Side-chain changes in a nanobody designed against a bacterial guanine deaminase

The target is a bacterial guanine deaminase, an enzyme that converts guanine to xanthine. The site combines helical residues with neighbouring loops, and offers hydrophobic, polar and charged side chains as well as exposed backbone. All structures and binding effects described here are inferred by computation, not observed in experiments.

Target sequence: MCKNHAIIDQRMSEVVEFSKEHVNAGGIPFTAFVVNDKGEILGRGVNRVLENNDPTAHAEVEAIRDACKNTNKPHLRGMTLIASGEPCAMCYLNALYSGIGKVLFAADANEAAVHGFDYRSTYSMLADFPTRWPILINKHETKGALEPFKILLEKRTLG

Starting nanobody: QVQLVESGGGLVRPGGSLRLSCAASGSNLKFYTMGWYRQAPGKQRELVARISSEGDTVYADSVKGRFTISRDNAKNAVYLQMNSLKPEDTAVYYCNAIDSFNTAIQYWGQGTQVTVSS

Modelled complex:
């Protein structure tokens, strides 16, 4: 846990100010930082879904990707995600997968919903089994489907 | 792509009523926050009413108690019941949909004219 609350308060104010700048530039009010236990910013993100034609380019995803790039590691174990708006279910899952230990947000999902950004349905949807999502999901029986797995096992044995 | 088509606009006397409809195609509206906005000549577009995918509503102060937004997900449509109409309600009314999974993604209808005049 970062013991310097003043630095965290500063980072929270900064992520909100960053969100205002992003909105003024034509974006939506979602920005994020990844910080270490000293409060140093390791990564930054804004929503770039429309700019990049990337449906996963939420602020939190971008900040996590940026932090991993900057630290040259595929994980952010024990770090803190700081967000202007509460993460949707996809972004919470991304934080969990990366090993983020703490998530802080300025505006919660109910407050975002009141202002036109209602992603609260993502929480219940993604908590359900994927076969109940509005996506047709099937195993397609395919000859040789296990061969790539066997090749990797053989490489580890010979190696 | 979602397409939104408004209907139900027209000329009405002060104190009268109109019901606007917005029909959607191309996607299931149950995954969208739906809204009505309006724009009078020379003014900025303003929120009139919004309804979340779960049915929570927000209204502009100027229309509270007079307008009611509702949705019918089975018909893939959203409605605006406008009662006690005033001349200042005269505007083009636009239907809007904001994606619940990606709130950066939104769609607009072409608009329907509402005129409140003696």
């Amino acid at each position: 846990m970062c013991k310097n609350h003043a630095i965290i308060d500063q980072r929270m104010s900064e992520v909100v100010e960053f969100s205002k700048e992003h909105v003024n530039a034509g974006g939506i009010p979602f920005t994020a930082f990844v910080v270490n236990d000293k409060g140093e910013i390791l990564g930054r993100g804004v929503n770039r879904v429309l700019e990049n034609n990337d449906p996963t380019a939420h602020a939190e995803v971008e900040a996590i990707r940026d932090a991993c790039k900057n630290t040259n590691k595929p994980h952010l174990r024990g770090m803190t995600l700081i967000a202007s708006g509460e993460p949707c279910a996809m972004c919470y899952l991304n934080a969990l997968y990366s090993g983020i230990g703490k998530v802080l947000f300025a505006a919660d999902a109910n407050e975002a919903a009141v202002h036109g950004f209602d992603y609260r349905s993502t929480y219940s949807m993604l908590a359900d089994f994927p076969t109940r999502w509005p996506i047709l999901i099937n195993k397609h029986e395919t000859k040789g489907a296990l061969e790539p797995f066997k090749i990797l096992l053989e490489k580890r044995t010979l190696g | 792509q979602v397409q939104l088509v408004e209907s139900g606009g027209g000329l009405v006397r002060p104190g009268g009523s109109l019901r606007l409809s917005c029909a959607a195609s191309g996607s299931n509206l149950k995954f969208y926050t739906m809204g009505w906005y309006r724009q009078a000549p020379g003014k900025q577009r303003e929120l009139v009413a919004r309804i979340s995918s779960e049915g929570d509503t927000v209204y502009a102060d100027s229309v509270k108690g007079r307008f009611t937004i509702s949705r019918d997900n089975a018909k893939n449509a959203v409605y605006l019941q406008m009662n006690s109409l005033k001349p200042e309600d005269t505007a083009v009314y636009y239907c809007n949909a904001i994606d619940s999974f990606n709130t950066a993604i939104q769609y607009w209808g072409q608009g329907t004219q509402v005129t409140v005049s003696s």

Residues are numbered sequentially along each chain, not by an antibody scheme. The binder's CDR2 initially faces target residues V114 to R120, while CDR3 reaches from target V49 and L50 across to M125. Each step alters the baseline, the best design so far, which is at first the starting nanobody.

Step 1 makes I98V and F101Y in CDR3, and is predicted to destabilize the complex greatly. Binder I98 only grazed target G116, whereas binder F101 lay against target T122 and M125. The variant cannot be placed reliably on the target. The added hydroxyl may suit that largely nonpolar patch poorly, although the shorter valine could also contribute.

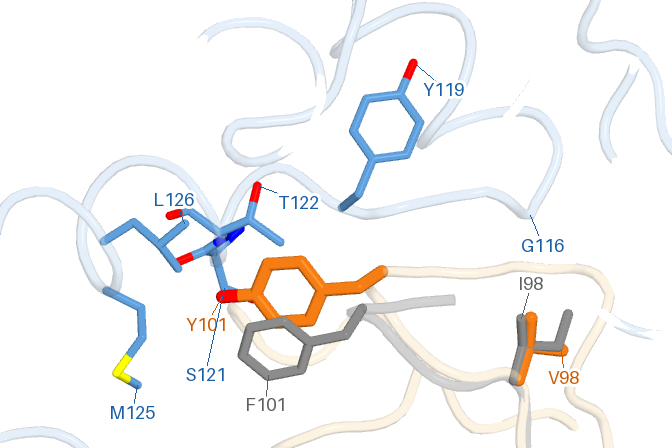
F101Y and I98V laid onto the baseline pose near target G116, T122 and M125, with old side chains gray, new ones orange and target residues blue. Here and below, any dashes link polar atoms that lie close in one sampled model; a bond that most other predictions lack is treated as absent in the text.

Step 2, with S52K in CDR2 and F101R, gives a far poorer predicted binder with no dependable pose. Binder S52 had hydrogen-bonded to target D118. Lysine could in principle pair with that aspartate, but is much longer, and arginine at 101 brings charge to where a phenyl ring met methionine. Either mismatch might be responsible.

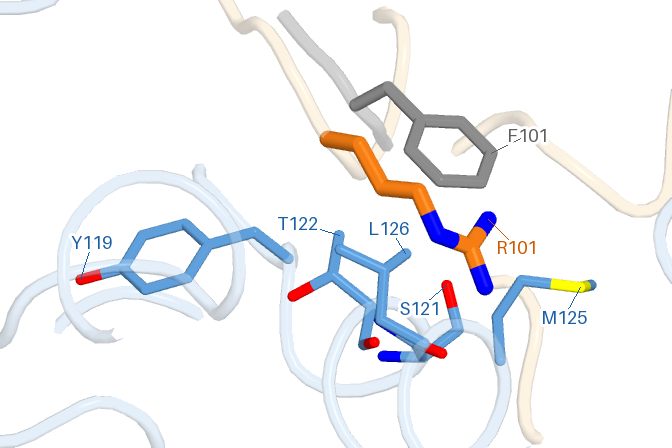
F101R laid onto the baseline pose near target T122, M125 and L126.

In step 3, T103V and A104F in CDR3 are predicted to destabilize the complex severely. Binder T103 rested on target F117 and binder A104 on target L50, but the new arrangement is unresolved. Both changes add hydrophobicity, which may be of little use if a ring cannot fit where a methyl group sat.

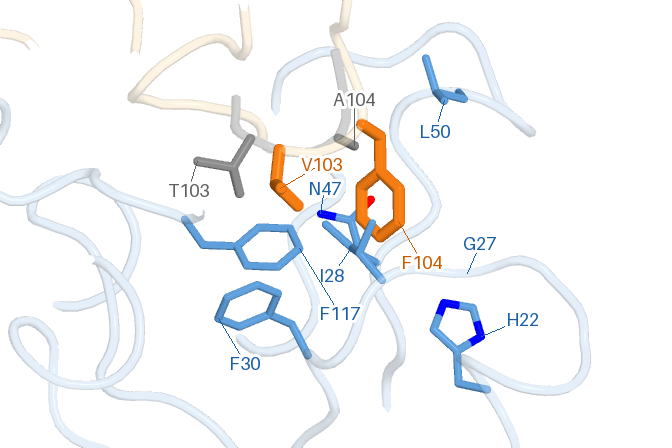
A104F and T103V laid onto the baseline pose near target I28, L50 and F117.

Step 4 combines R50Y and S52L in CDR2, yielding a much poorer predicted binder. Binder R50 had hydrogen-bonded to the backbone of target V114 and lain against G116. Leucine at 52 cannot reproduce serine's bond to target D118 and puts a greasy group beside a charge. With no credible pose, the two effects cannot be separated.

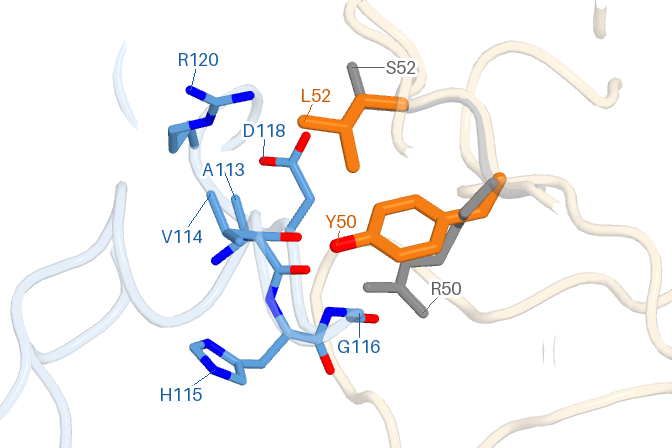
R50Y and S52L laid onto the baseline pose near target V114, G116 and D118.

Step 5 introduces R50H and S52K, and the complex is predicted to be strongly destabilized, again without a settled pose. Histidine may be too short to reach the target V114 backbone as arginine did. Lysine at binder position 52 has now accompanied large losses with different partners, suggesting that charge complementarity to target D118 is not enough.

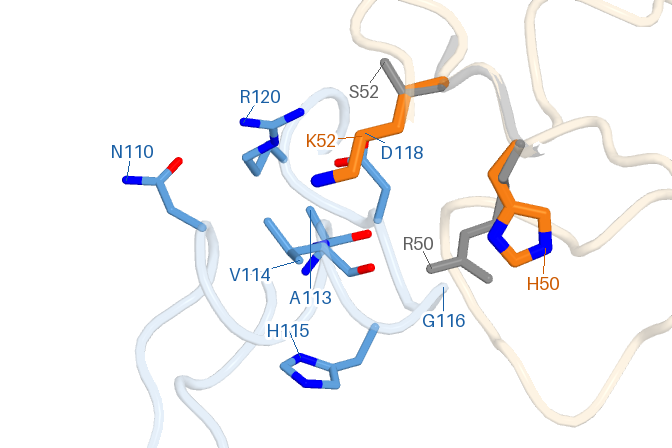
R50H and S52K laid onto the baseline pose near target V114, G116 and D118.

With S52Q and S53K, step 6 produces a far poorer predicted binder whose placement is uncertain. Binder S53 only brushed target D118 and S121. Glutamine retains the hydrogen-bonding ability that S52 used with target D118, so length may matter more than polarity in this turn, where both changes add bulk.

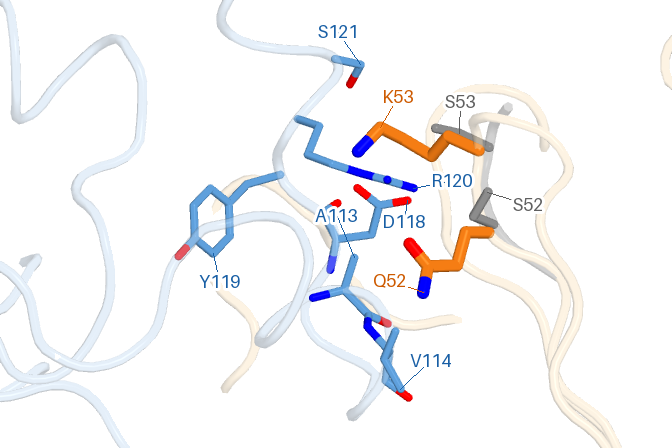
S53K and S52Q laid onto the baseline pose near target D118, R120 and S121.

Step 7 pairs T33L in CDR1 with I105T in CDR3 and is predicted to destabilize the complex sharply. Binder T33 lay at the margin of target D118, and binder I105 sat against target V49. The changes place a nonpolar group near an acid and a hydroxyl near a nonpolar surface. No reliable pose shows which matters, and the starting design remains the baseline.

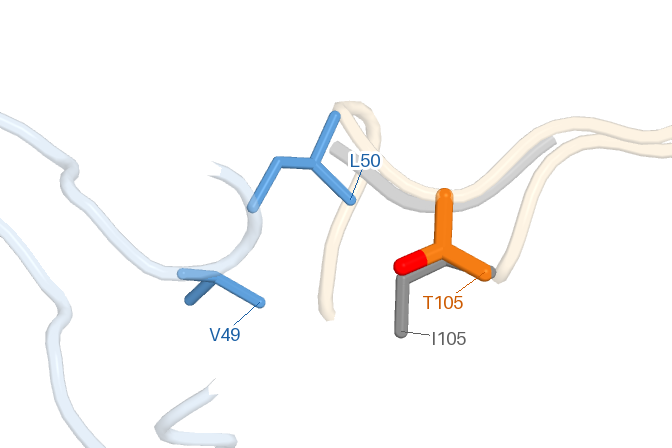
I105T laid onto the baseline pose near target V49 and L50.

Step 8 makes S52T and S100Y, and the result is a better predicted binder. Binder S100 had hydrogen-bonded to the target D118 backbone, whereas Y100 lies against target M125, a favourable pairing of ring and methionine. T52 only skims target A113, D118 and R120, but binder S53 takes over the bond to D118. Binder F31 gains contact with target S121 and binder E54 with target R120, while binder I105 slips off target V49. The new packing plausibly outweighs the losses, though neither change is isolated. Both enter the baseline.

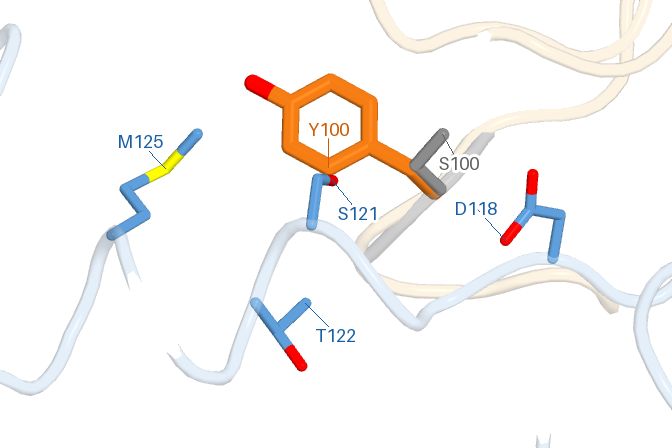
S100Y beside target D118, S121, T122 and M125.

In step 9, N102A and I105Y give a much poorer predicted binder with no trustworthy pose. Binder N102 had touched target V49 and hydrogen-bonded to target H58 and the P55 backbone, and an alanine side chain can form no such bonds. Binder I105 was only lightly touching target L50, so loss of the amide is the likelier cause, though tyrosine might crowd the loop.

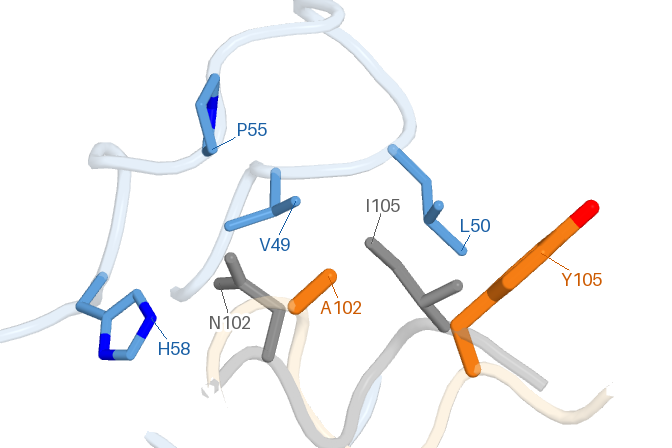
N102A and I105Y near target V49, L50, P55 and H58.

Step 10 applies Y100S and A104K, which are predicted to destabilize the complex greatly. The reversion removes the ring from target M125, and lysine replaces an alanine nestled against target I28 and L50. No clear pose emerges. Because the starting design bound in the model with serine at 100, suspicion falls mainly on the long, charged lysine.

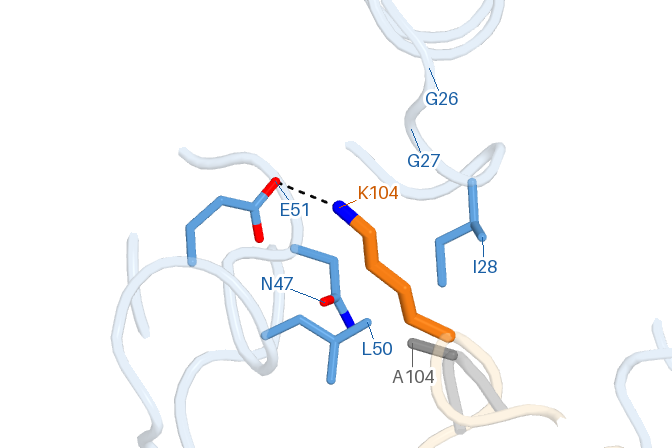
A104K near target I28, N47 and L50.

For step 11, D99P and A104D, the outcome is a far poorer predicted binder that cannot be positioned with confidence. Binder D99 had no persistent target contact, but proline could distort CDR3. Aspartate at 104 would put a charge against target I28 and L50, which cannot compensate for its loss of water.

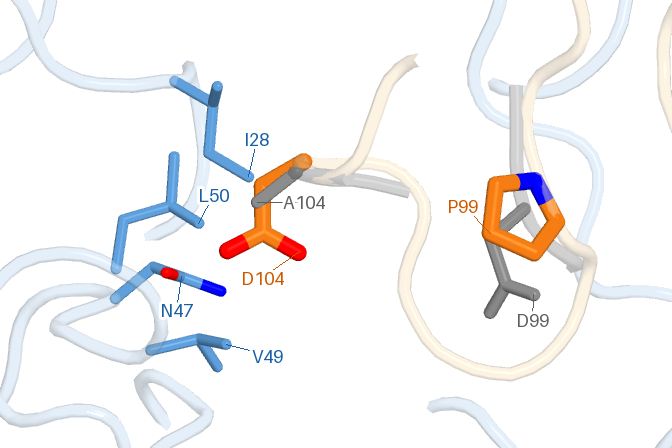
A104D and D99P near target I28, V49 and L50.

Step 12 brings T103N and A104P, and a large destabilization of the complex is predicted, leaving the pose undetermined. Asparagine lacks the methyl group that binder T103 could offer target F117. Proline is nonpolar, as suits target I28 and L50, but it removes a backbone NH and may force a different loop shape.

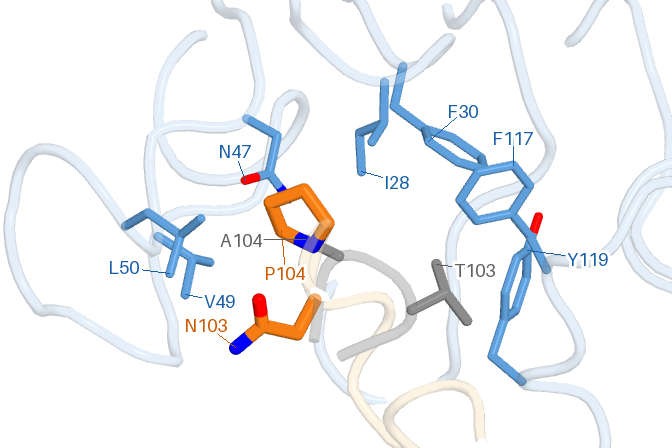
T103N and A104P near target I28, L50 and F117.

Step 13 changes E54L and F101S together, giving a poorer predicted binder. Binder L54 still leans on target R120 but cannot keep the glutamate's salt bridge. Binder S101 gives up the phenyl ring's packing against target T122, M125 and L126, and instead bonds through its backbone to target H58. That bond apparently does not repay the lost ion pair and hydrophobic contact.

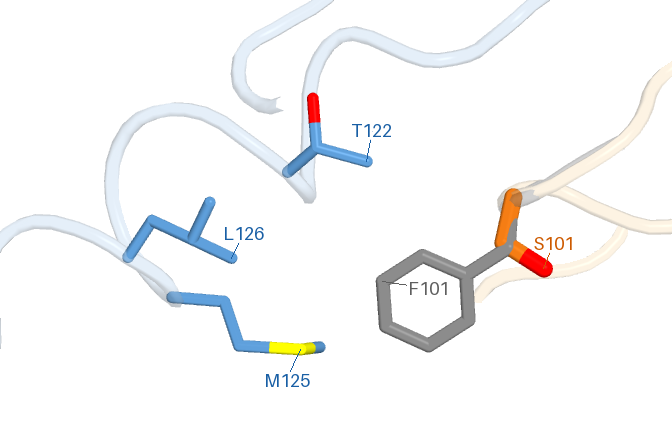
F101S beside target T122, M125 and L126.

In step 14, L29I in CDR1 and R50Y are predicted to stabilize the complex. Binder residue 29 has no lasting target contact before or after. Binder R50 bonded to the target V114 backbone and lay along H115 and G116, whereas Y50 bonds to the backbones of both V114 and G116 and packs against both. Binder I105 regains target V49, while binder I98 leaves target G116. Tyrosine probably drives the gain, since a flat ring can approach glycine closely, although an indirect effect of I29 is possible. The loss in step 4 may therefore reflect S52L or the earlier background. Both changes are carried forward.

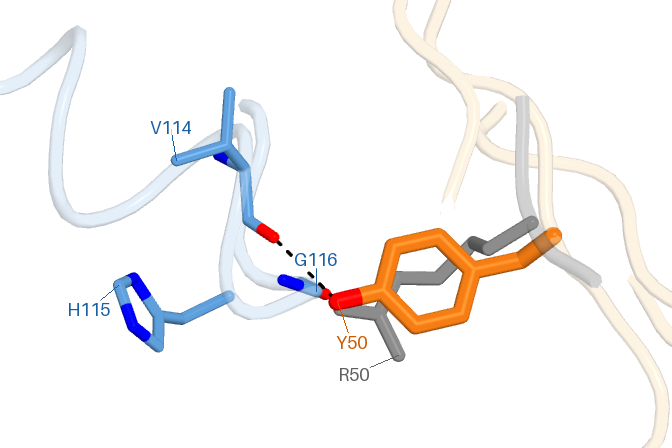
R50Y beside target V114, H115 and G116.

Step 15, S53G with Y100W, is predicted to destabilize the complex. Binder G53 keeps a backbone bond to target D118 but loses serine's side-chain bond, while binder T52 moves against that aspartate. Binder W100 reaches target T122 as well as M125, yet binder F101 loses M125. The larger ring may thus displace its neighbour instead of adding useful packing.

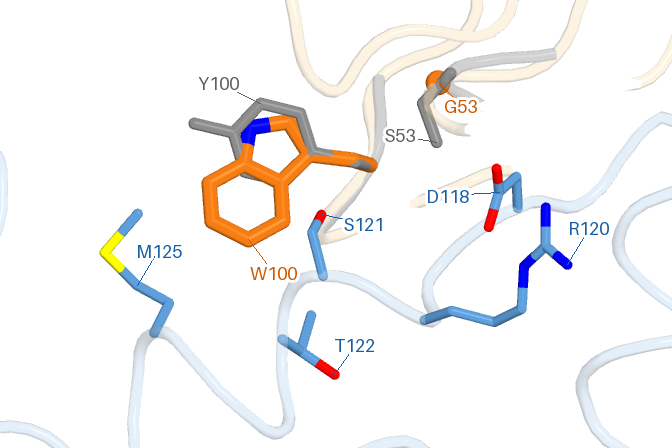
Y100W and S53G beside target D118, T122 and M125.

Step 16 introduces D56E and I98R, making a better predicted binder. Binder E56 preserves the aspartate's contact with target V114 and salt bridge to R120. Where binder I98 scarcely reached target G116, R98 hydrogen-bonds to its backbone and lies against target F117. Binder Y50 also gains target H115, and binder T103 gains target Y119. Arginine's reach and polar tip offer the clearer explanation, though the changes are not separated. Both are retained.

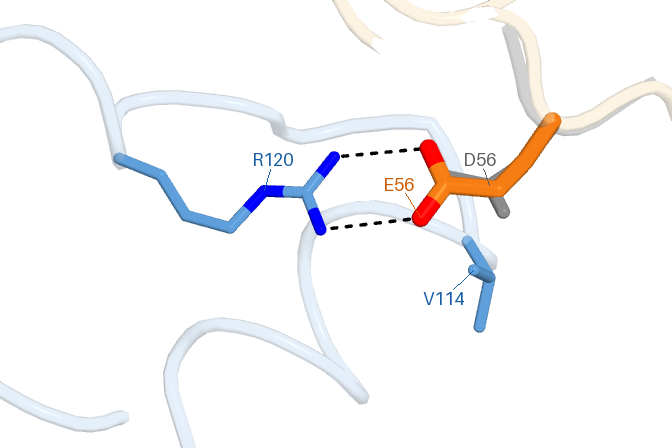
D56E beside target V114 and R120.

The best design overall is this variant, carrying L29I, R50Y, S52T, D56E, I98R and S100Y. It is a far better predicted binder than the start, with a confidently modelled interface.

Final nanobody: QVQLVESGGGLVRPGGSLRLSCAASGSNIKFYTMGWYRQAPGKQRELVAYITSEGETVYADSVKGRFTISRDNAKNAVYLQMNSLKPEDTAVYYCNARDYFNTAIQYWGQGTQVTVSS

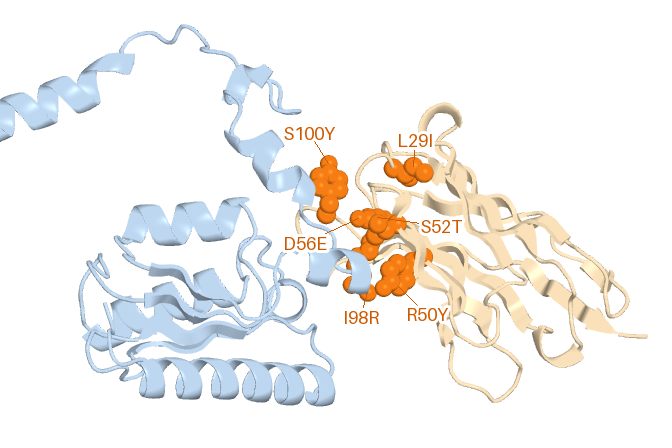
The whole final complex, with the target pale blue, the binder pale orange and side chains that differ from the start as orange spheres.

The predictions favor a binder that engages the exposed backbone of target V114 and G116 with far-reaching hydrogen-bond donors, here Y50 and R98. They favor a small hydroxyl at binder 53 for target D118, acids at 54 and 56 for target R120, and aromatic F31, Y100 and F101 around target M125. Further along CDR3, binder N102 supplies an amide for target P55 and H58, while T103, A104 and I105 fit against target F117, L50 and V49, respectively. Because every change was made in a pair, the cautions are tentative. The predictions disfavor side chains much larger than threonine at binder 52, more polar replacements for F101, removal of the N102 amide, bulk, charge or proline at 104, and tryptophan at 100 combined with glycine at 53.